# Reshaping a nanobody's interface with FilI

The target is the methanogenesis regulatory histidine kinase FilI from Methanothrix harundinacea.

Target sequence: RDRLLSASAAASYSLLVNYDIDQIIIDVLQLLGEAVEADRAYIFENQTVDGEVLMSQRYEWTKGEVEPQINNPVLQSLPYHPDSSTFYEIISRGRPYVGLVKDLPESERAYLAPQGIVSILIVPIFVEDRLWGFIGFDDCHRERFWSNGEISVLQVAAGSIGGAFIR

Starting nanobody, numbered sequentially along the chain: DVQLVESGGGLVQPGGSLRLSCAASGFTFSRYHMGWFRQAPGKEREFIGHISDSGGNTWYEVSEKGRFTISRDNSKNTLYLQMNSLRPEDTAVYYCAASVYWTDYHEYDYWGQGTLVTVSS

The two are predicted to dock like this:
């Protein structure tokens, strides 16, 4: 917990003082991913095409030999599927999406289980009151519990990331 | 009709032990992760711990980990809280709650009415 607070502060500072946004986001993902002991940390960006909101993975950090997903074409221009999933409704309201993959609807398991994900935490990123995208964390080995304290710190970090994208 | 009914509360002396039960009905108990909470008079509700739907994993707030044990029996649709080495500051109304999420962040889907535990000489 103290480790996560320190990492969040360091990430926020890095986002304020550096101007190479792509490299600093990758460093931030590593800092946060290591602090929560995740197997992957990543950022998706939303785009609107003909009135439909789509998500695409833009950044990824992986721990050691965990298989990267950054080049997975299934994770580009992906619809949220609001008819069969509550994911968009949850995160568009500013709430984290969290749980075990086994507890999720089949449509979401179809994208998550092949990536080896056991437990997932998604925190939305807002820019100027719009859902810009989200930051996510995967545990690929255990049924990891995500506490309110950890989620609250990561929500602040997501705000700092959103602030950096404004600039 | 969904119900969570806590029982086993009462008056106990400091240093004593108490076992709370939470009987569930009206939903598929084995699909839900379960949590225990408490609320002392004039204080905010406090998370105690969580147990997974299968009972295979538990998570506790650090301050309670050594004294309290959460268990469940899915064949009886019942959740338990074993409390040992009780102190006056453990006096509170104790609640069970059910969630489909393995976290204490979101609002729980179902809540019990609570059972009062009083720890006093």
């Amino acid at each position: 917990r103290d480790r996560l607070l320190s990492a969040s502060a360091a990430a926020s500072y890095s986002l304020l003082v550096n101007y190479d946004i792509d490299q600093i986001i990758i460093d931030v993902l590593q800092l946060l991913g290591e602090a929560v002991e995740a197997d992957r940390a990543y950022i998706f960006e939303n785009q609107t095409v003909d009135g439909e909101v789509l998500m695409s993975q833009r950044y990824e950090w992986t721990k050691g030999e965990v298989e990267p997903q950054i080049n997975n074409p299934v994770l580009q221009s992906l619809p949220y599927h609001p008819d069969s999933s509550t994911f968009y409704e949850i995160i568009s309201r500013g709430r984290p999406y969290v749980g075990l993959v086994k507890d999720l609807p089949e449509s979401e398991r179809a994208y998550l289980a092949p990536q080896g994900i056991v437990s997932i935490l998604i925190v939305p990123i807002f820019v100027e009151d719009r859902l810009w995208g989200f930051i996510g964390f995967d545990d690929c080995h255990r049924e990891r519990f995500w506490s309110n304290g950890e989620i609250s710190v990561l929500q602040v970090a997501a705000g700092s990331i959103g602030g950096a994208f404004i600039r | 009709d969904v119900q969570l009914v806590e029982s086993g509360g009462g008056l106990v002396q400091p240093g004593g032990s108490l076992r709370l039960s939470c009987a569930a009905s009206g939903f598929t108990f084995s699909r839900y992760h379960m949590g225990w909470f408490r609320q002392a008079p004039g204080k905010e509700r406090e998370f105690i711990g969580h147990i997974s739907d299968s009972g295979g994993n538990t998570w506790y707030e650090v301050s309670e980990k050594g004294r309290f044990t959460i268990s469940r029996d899915n064949s009886k649709n019942t959740l338990y809280l074993q409390m040992n080495s009780l102190r006056p500051e453990d006096t509170a109304v104790y609640y069970c709650a059910a969630s489909v999420y393995w976290t204490d962040y979101h609002e729980y889907d179902y809540w019990g009415q609570g059972t009062l535990v009083t720890v006093s000489s």

Every structure here is a computed model, and every binding outcome is a prediction drawn from those models rather than a measurement.

## CDR2 beside the target's E143 and F145

The first mutant, N57H+W59H, alters two residues in the binder's CDR2. In the starting design, N57 hydrogen-bonds to the target's E143, and W59 rests against the target's F145. Built from that design, the mutant is predicted to be by far the weaker binder.

It has no reliably modeled position on FilI, so its contacts are unknown. Histidine offers less nonpolar surface than tryptophan and a different hydrogen-bonding geometry from asparagine, and either change could be responsible.

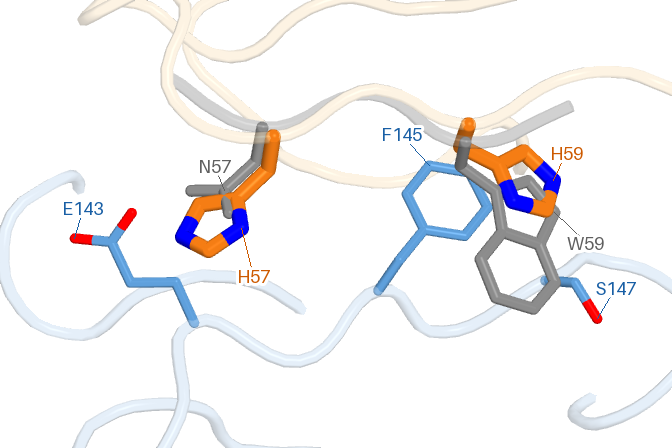
N57H+W59H near the target's E143, F145 and S147, with old side chains in gray, new ones in orange and target residues in blue. Here and below, any dashes link polar atoms that lie close in one sampled model; only those that persist from model to model count as bonds in the text.

W59M replaces only the tryptophan lying against the target's F145. Basically, this pushes predicted binding sharply downward, and the starting design remains the running best. The complex is again too uncertain to inspect, but methionine is a greasy residue, so hydrophobicity alone seems insufficient here.

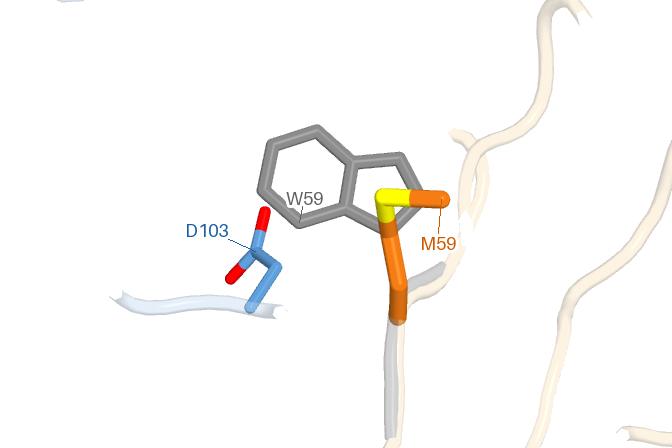
W59M with the target's D103, the old binder overlaid on the new pose.

W59Y+V100K gives the same F145 contact a smaller aromatic residue and also replaces a CDR3 valine that only grazes the target's D103. The computed result is tighter binding, and both mutations enter the running best.

Y59 keeps the contact with F145 and adds one with the target's S147, while K100 stays as marginal to D103 as the valine was. A ring with a polar tip plausibly suits a surface of phenylalanine and serine. Still, the mutations arrive together, so neither can claim the gain alone.

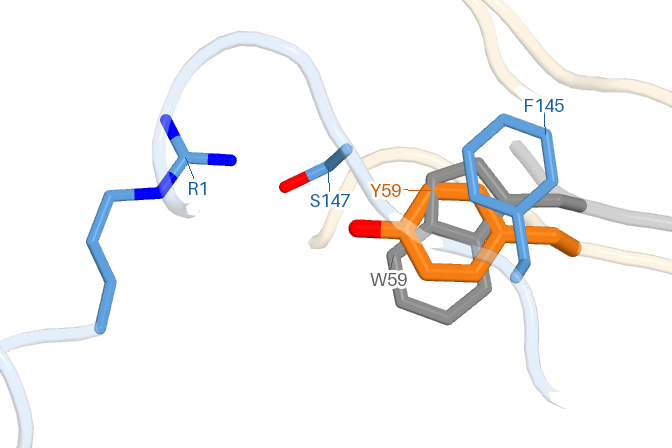
W59Y with the target's R1, F145 and S147.

## CDR3 and CDR1 against the target's strand and loops

W102Y makes the same aromatic swap in CDR3. The binder's W102 leans on the target's L100 and F145 and hydrogen-bonds to the backbone of its E143. The predicted effect on target engagement is a steep reduction relative to the running best.

No dependable pose emerges. Tyrosine may be unable to cover both hydrophobic residues while putting its hydrogen-bond donor where tryptophan's ring NH sits.

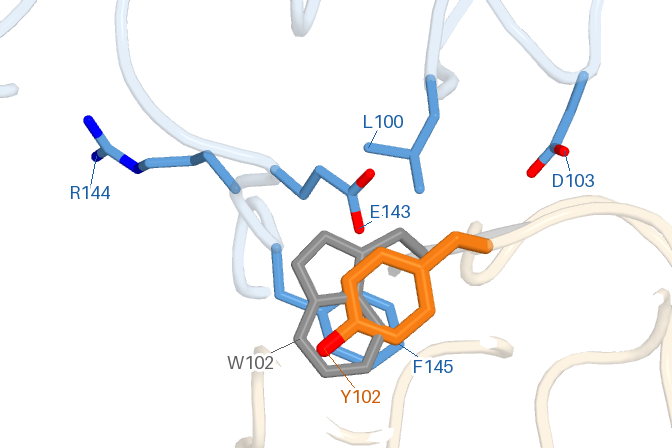
W102Y among the target's L100, D103, E143, R144 and F145.

In CDR1, H33Q replaces a histidine that hydrogen-bonds to the target's D103. The sequence containing it is expected to bind far more loosely. The model cannot place this mutant with confidence. Glutamine can also donate hydrogen bonds, so the loss suggests that histidine's rigid shape or precise reach matters too.

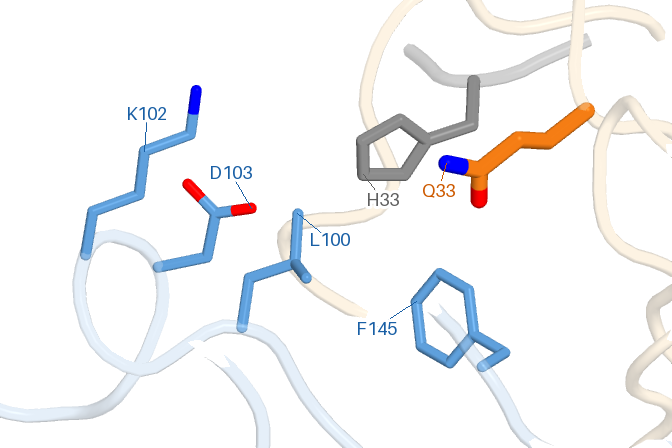
H33Q beside the target's L100, K102, D103 and F145.

Back in CDR3, T103Y enlarges a threonine that touches the target's V98 and hydrogen-bonds to the backbone of its W146. Next to the running best, this mutant is predicted to bind much worse.

Its position on the target is unresolved. A short residue within bonding distance of the target's backbone probably has little spare room around it, and a tyrosine ring may not fit.

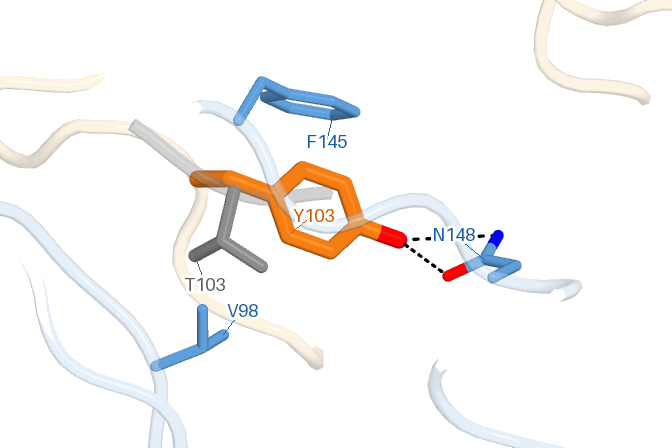
T103Y with the target's V98, F145 and N148, the old binder overlaid on the new pose.

H106Y puts tyrosine farther along CDR3. In the running best, H106 contacts the target's V98, though it lacks the hydrogen bond to the target's R95 seen in the starting design. The mutant built on this background is the stronger predicted binder and becomes the running best.

Y106 lies against both R95 and V98, and it hydrogen-bonds to the target's backbone at P96 and V98. The likely advantage is reach: the ring covers nonpolar surface while the hydroxyl extends to backbone groups that histidine leaves unused.

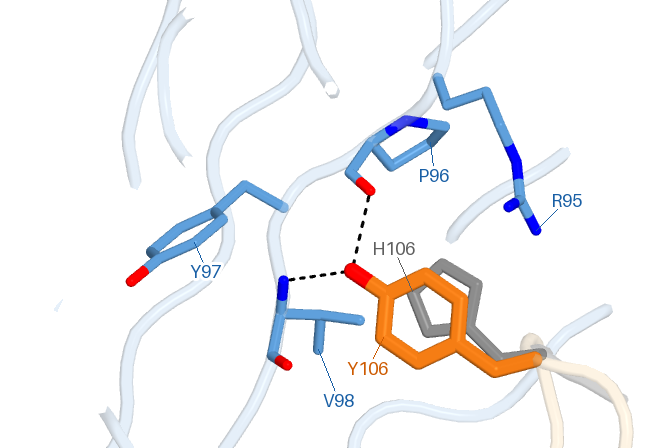
H106Y alongside the target's R95, P96, Y97 and V98.

## CDR2 positions 59 and 50 around the target's F145

Y59V removes the binder ring that meets the target's F145 and S147. In short, it moves predicted binding downward, so tyrosine stays.

V59 still touches F145 but no longer reaches S147. Elsewhere, the binder's framework residue F47 loses F145, and its D104 stops nestling against the target's N148, although its W102 gains contact with the target's E143. Taken with the methionine result, this suggests that position 59 benefits from a broad aromatic face.

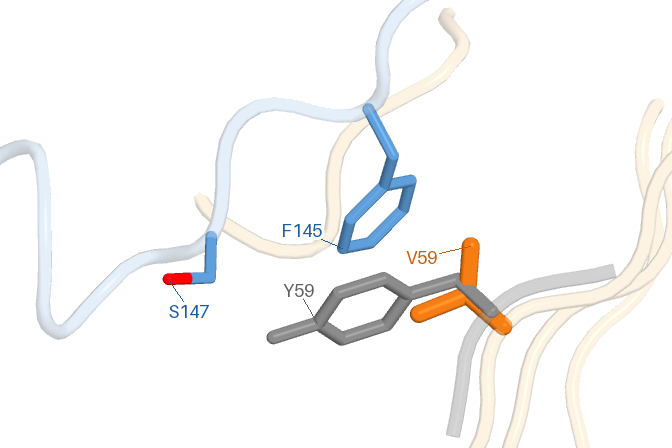
Y59V next to the target's F145 and S147.

H50S shrinks another CDR2 residue that sits against the target's F145. Computed binding is essentially unaltered, and the running best keeps its histidine.

Serine still contacts F145, amid several shifts nearby. The binder's Y101 picks up the target's D103, and its W102 trades the hydrogen bond to the target's E143 backbone for a packing contact with that residue. Meanwhile, the binder's D104 loses the target's S147, and its D53 comes near the similarly negative E143. These gains and losses may roughly cancel.

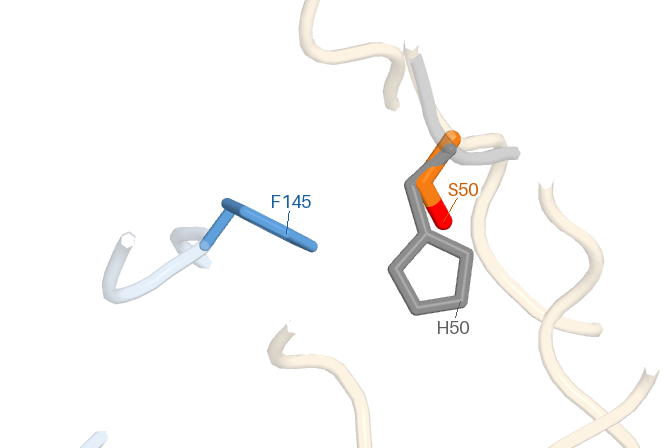
H50S next to the target's F145.

H50Y instead swaps that histidine beside F145 for a larger ring. Its modeled effect is reduced target engagement relative to the running best.

Y50 touches F145, and the binder's Y101 gains the target's L104. However, the binder's F47 parts from F145 and its Y59 from S147. The extra bulk may displace neighbors that were already well positioned.

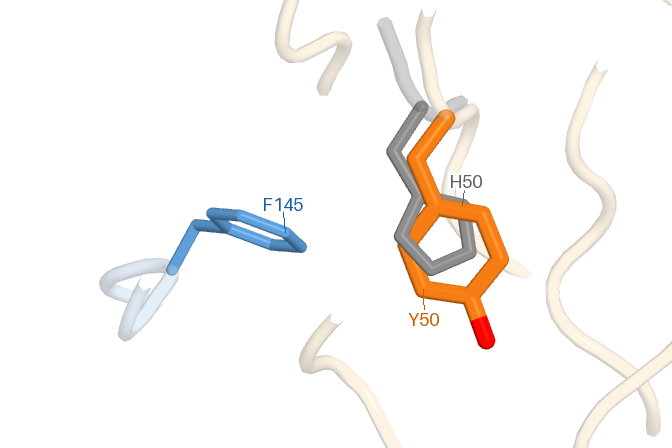
H50Y next to the target's F145.

H50A cuts the same F145-contacting side chain down to a methyl group. The sequence containing it is predicted to bind more tightly and takes over as the running best.

A50 hardly reaches F145, so no new contact explains the gain. One reading fits all three replacements: bulk is unhelpful here, and a small nonpolar residue avoids the cost of burying a polar group such as serine's hydroxyl.

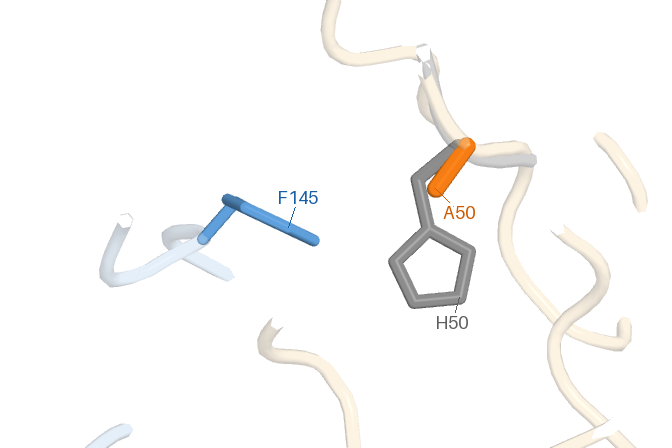
H50A next to the target's F145.

## Side-chain hydrogen bonds in CDR3 and CDR1

W102L+Y106I turns two CDR3 aromatics into branched aliphatic residues. W102 contacts the target's L100 and F145 and bonds to its backbone at E143. Y106 contacts the target's R95 and V98 and bonds to its backbone at P96 and V98. Compared with the running best, the mutant is expected to bind worse.

Both replacements keep their packing partners, but those hydrogen bonds disappear. L102 adds a contact with the target's R144 and a main-chain hydrogen bond with the backbone of its W146. The binder's N57 settles against E143 and shifts its bond to that residue's backbone, while the binder's Y105 loses the target's N148. Packing apparently cannot make up for the lost rings and their polar groups, though the cost cannot be divided between the mutations.

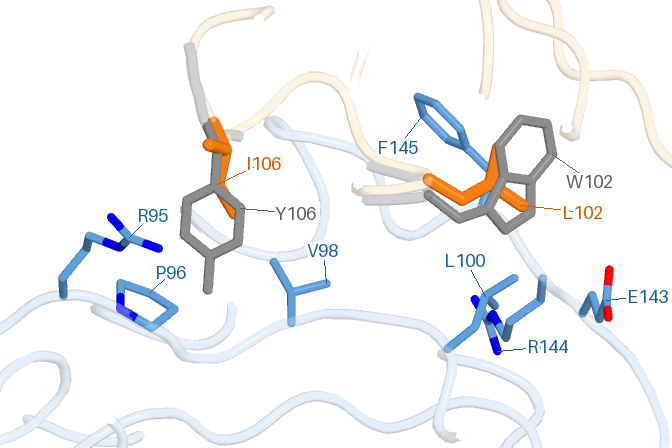
W102L+Y106I with the target's R95, P96, V98, L100, E143, R144 and F145.

H33V puts a nonpolar side chain in place of the CDR1 histidine bonded to the target's D103. Made from the running best, it is the weaker predicted binder and is not carried forward.

V33 makes no consistent contact with FilI. New packing between the binder's W102 and the target's R144, and between the binder's Y105 and the target's Q155, seems too little to offset the missing hydrogen bond.

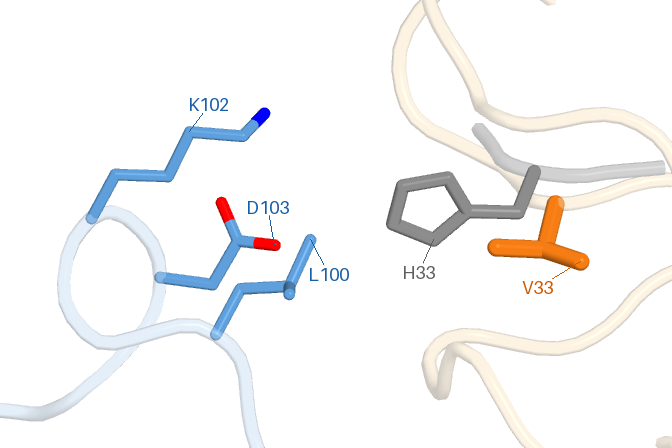
H33V near the target's L100, K102 and D103.

T103L+Y106M replaces two hydroxyl-bearing CDR3 residues that touch the target's V98. T103 bonds to the target's backbone at W146, while Y106 does so at P96 and V98 and also rests on R95. Put simply, the pair drives predicted binding far downward.

There is no trustworthy pose to examine. Neither new side chain can replace those hydrogen bonds, and leucine may crowd position 103, but their separate effects are unknown.

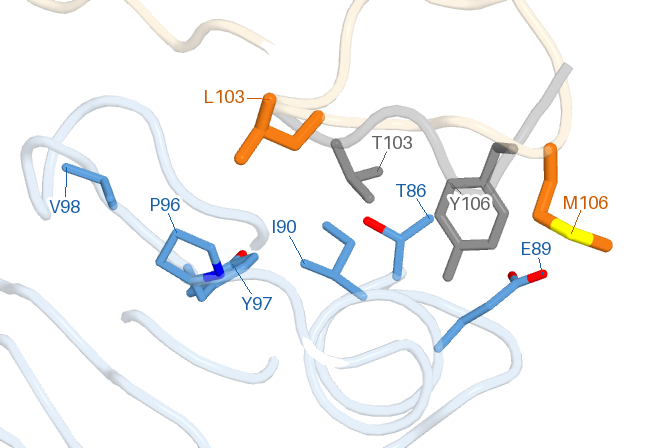
T103L+Y106M with the target's T86, E89, I90, P96, Y97 and V98, the old binder overlaid on the new pose.

## The whole interface

The best design in the series carries H50A+W59Y+V100K+H106Y. It is predicted to bind far better than the starting nanobody, and its interface is modeled with confidence.

Final sequence: DVQLVESGGGLVQPGGSLRLSCAASGFTFSRYHMGWFRQAPGKEREFIGAISDSGGNTYYEVSEKGRFTISRDNSKNTLYLQMNSLRPEDTAVYYCAASKYWTDYYEYDYWGQGTLVTVSS

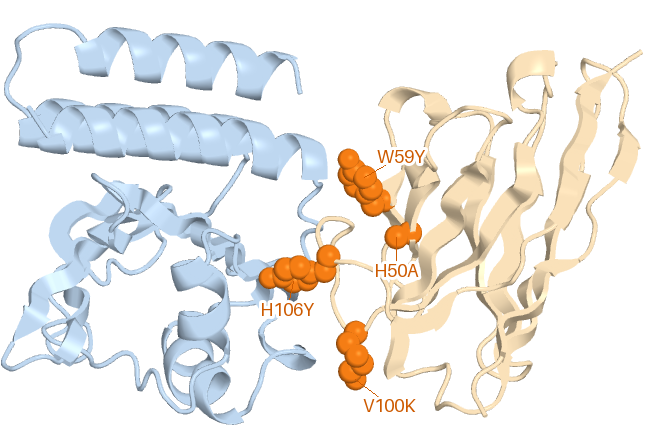
The final complex, with the target in pale blue, the binder in pale orange and side chains that differ from the start as orange spheres.

The predictions favor a binder that surrounds FilI's F145 with aromatic residues: F47, Y59 and W102, the last also reaching the target's L100. Nearby, binder position 50 does best as alanine. K100 accompanies Y59, but its own value is untested.

They also favor CDR3 side chains that combine packing with hydrogen bonds to the target's backbone, namely tryptophan at 102, a compact threonine at 103 and tyrosine at 106. In CDR1, histidine at 33 is the preferred partner for the target's D103. The binder's D53 forms a salt bridge with the target's K102, its N57 bonds to E143, and its D104 and Y105 gather around the target's N148, although none of these four is varied alone.

The changes to avoid, according to the models, are added bulk at binder positions 50 and 103, aliphatic residues at 59, and replacements that give up the shape and hydrogen bonding of H33, W102, T103 or Y106.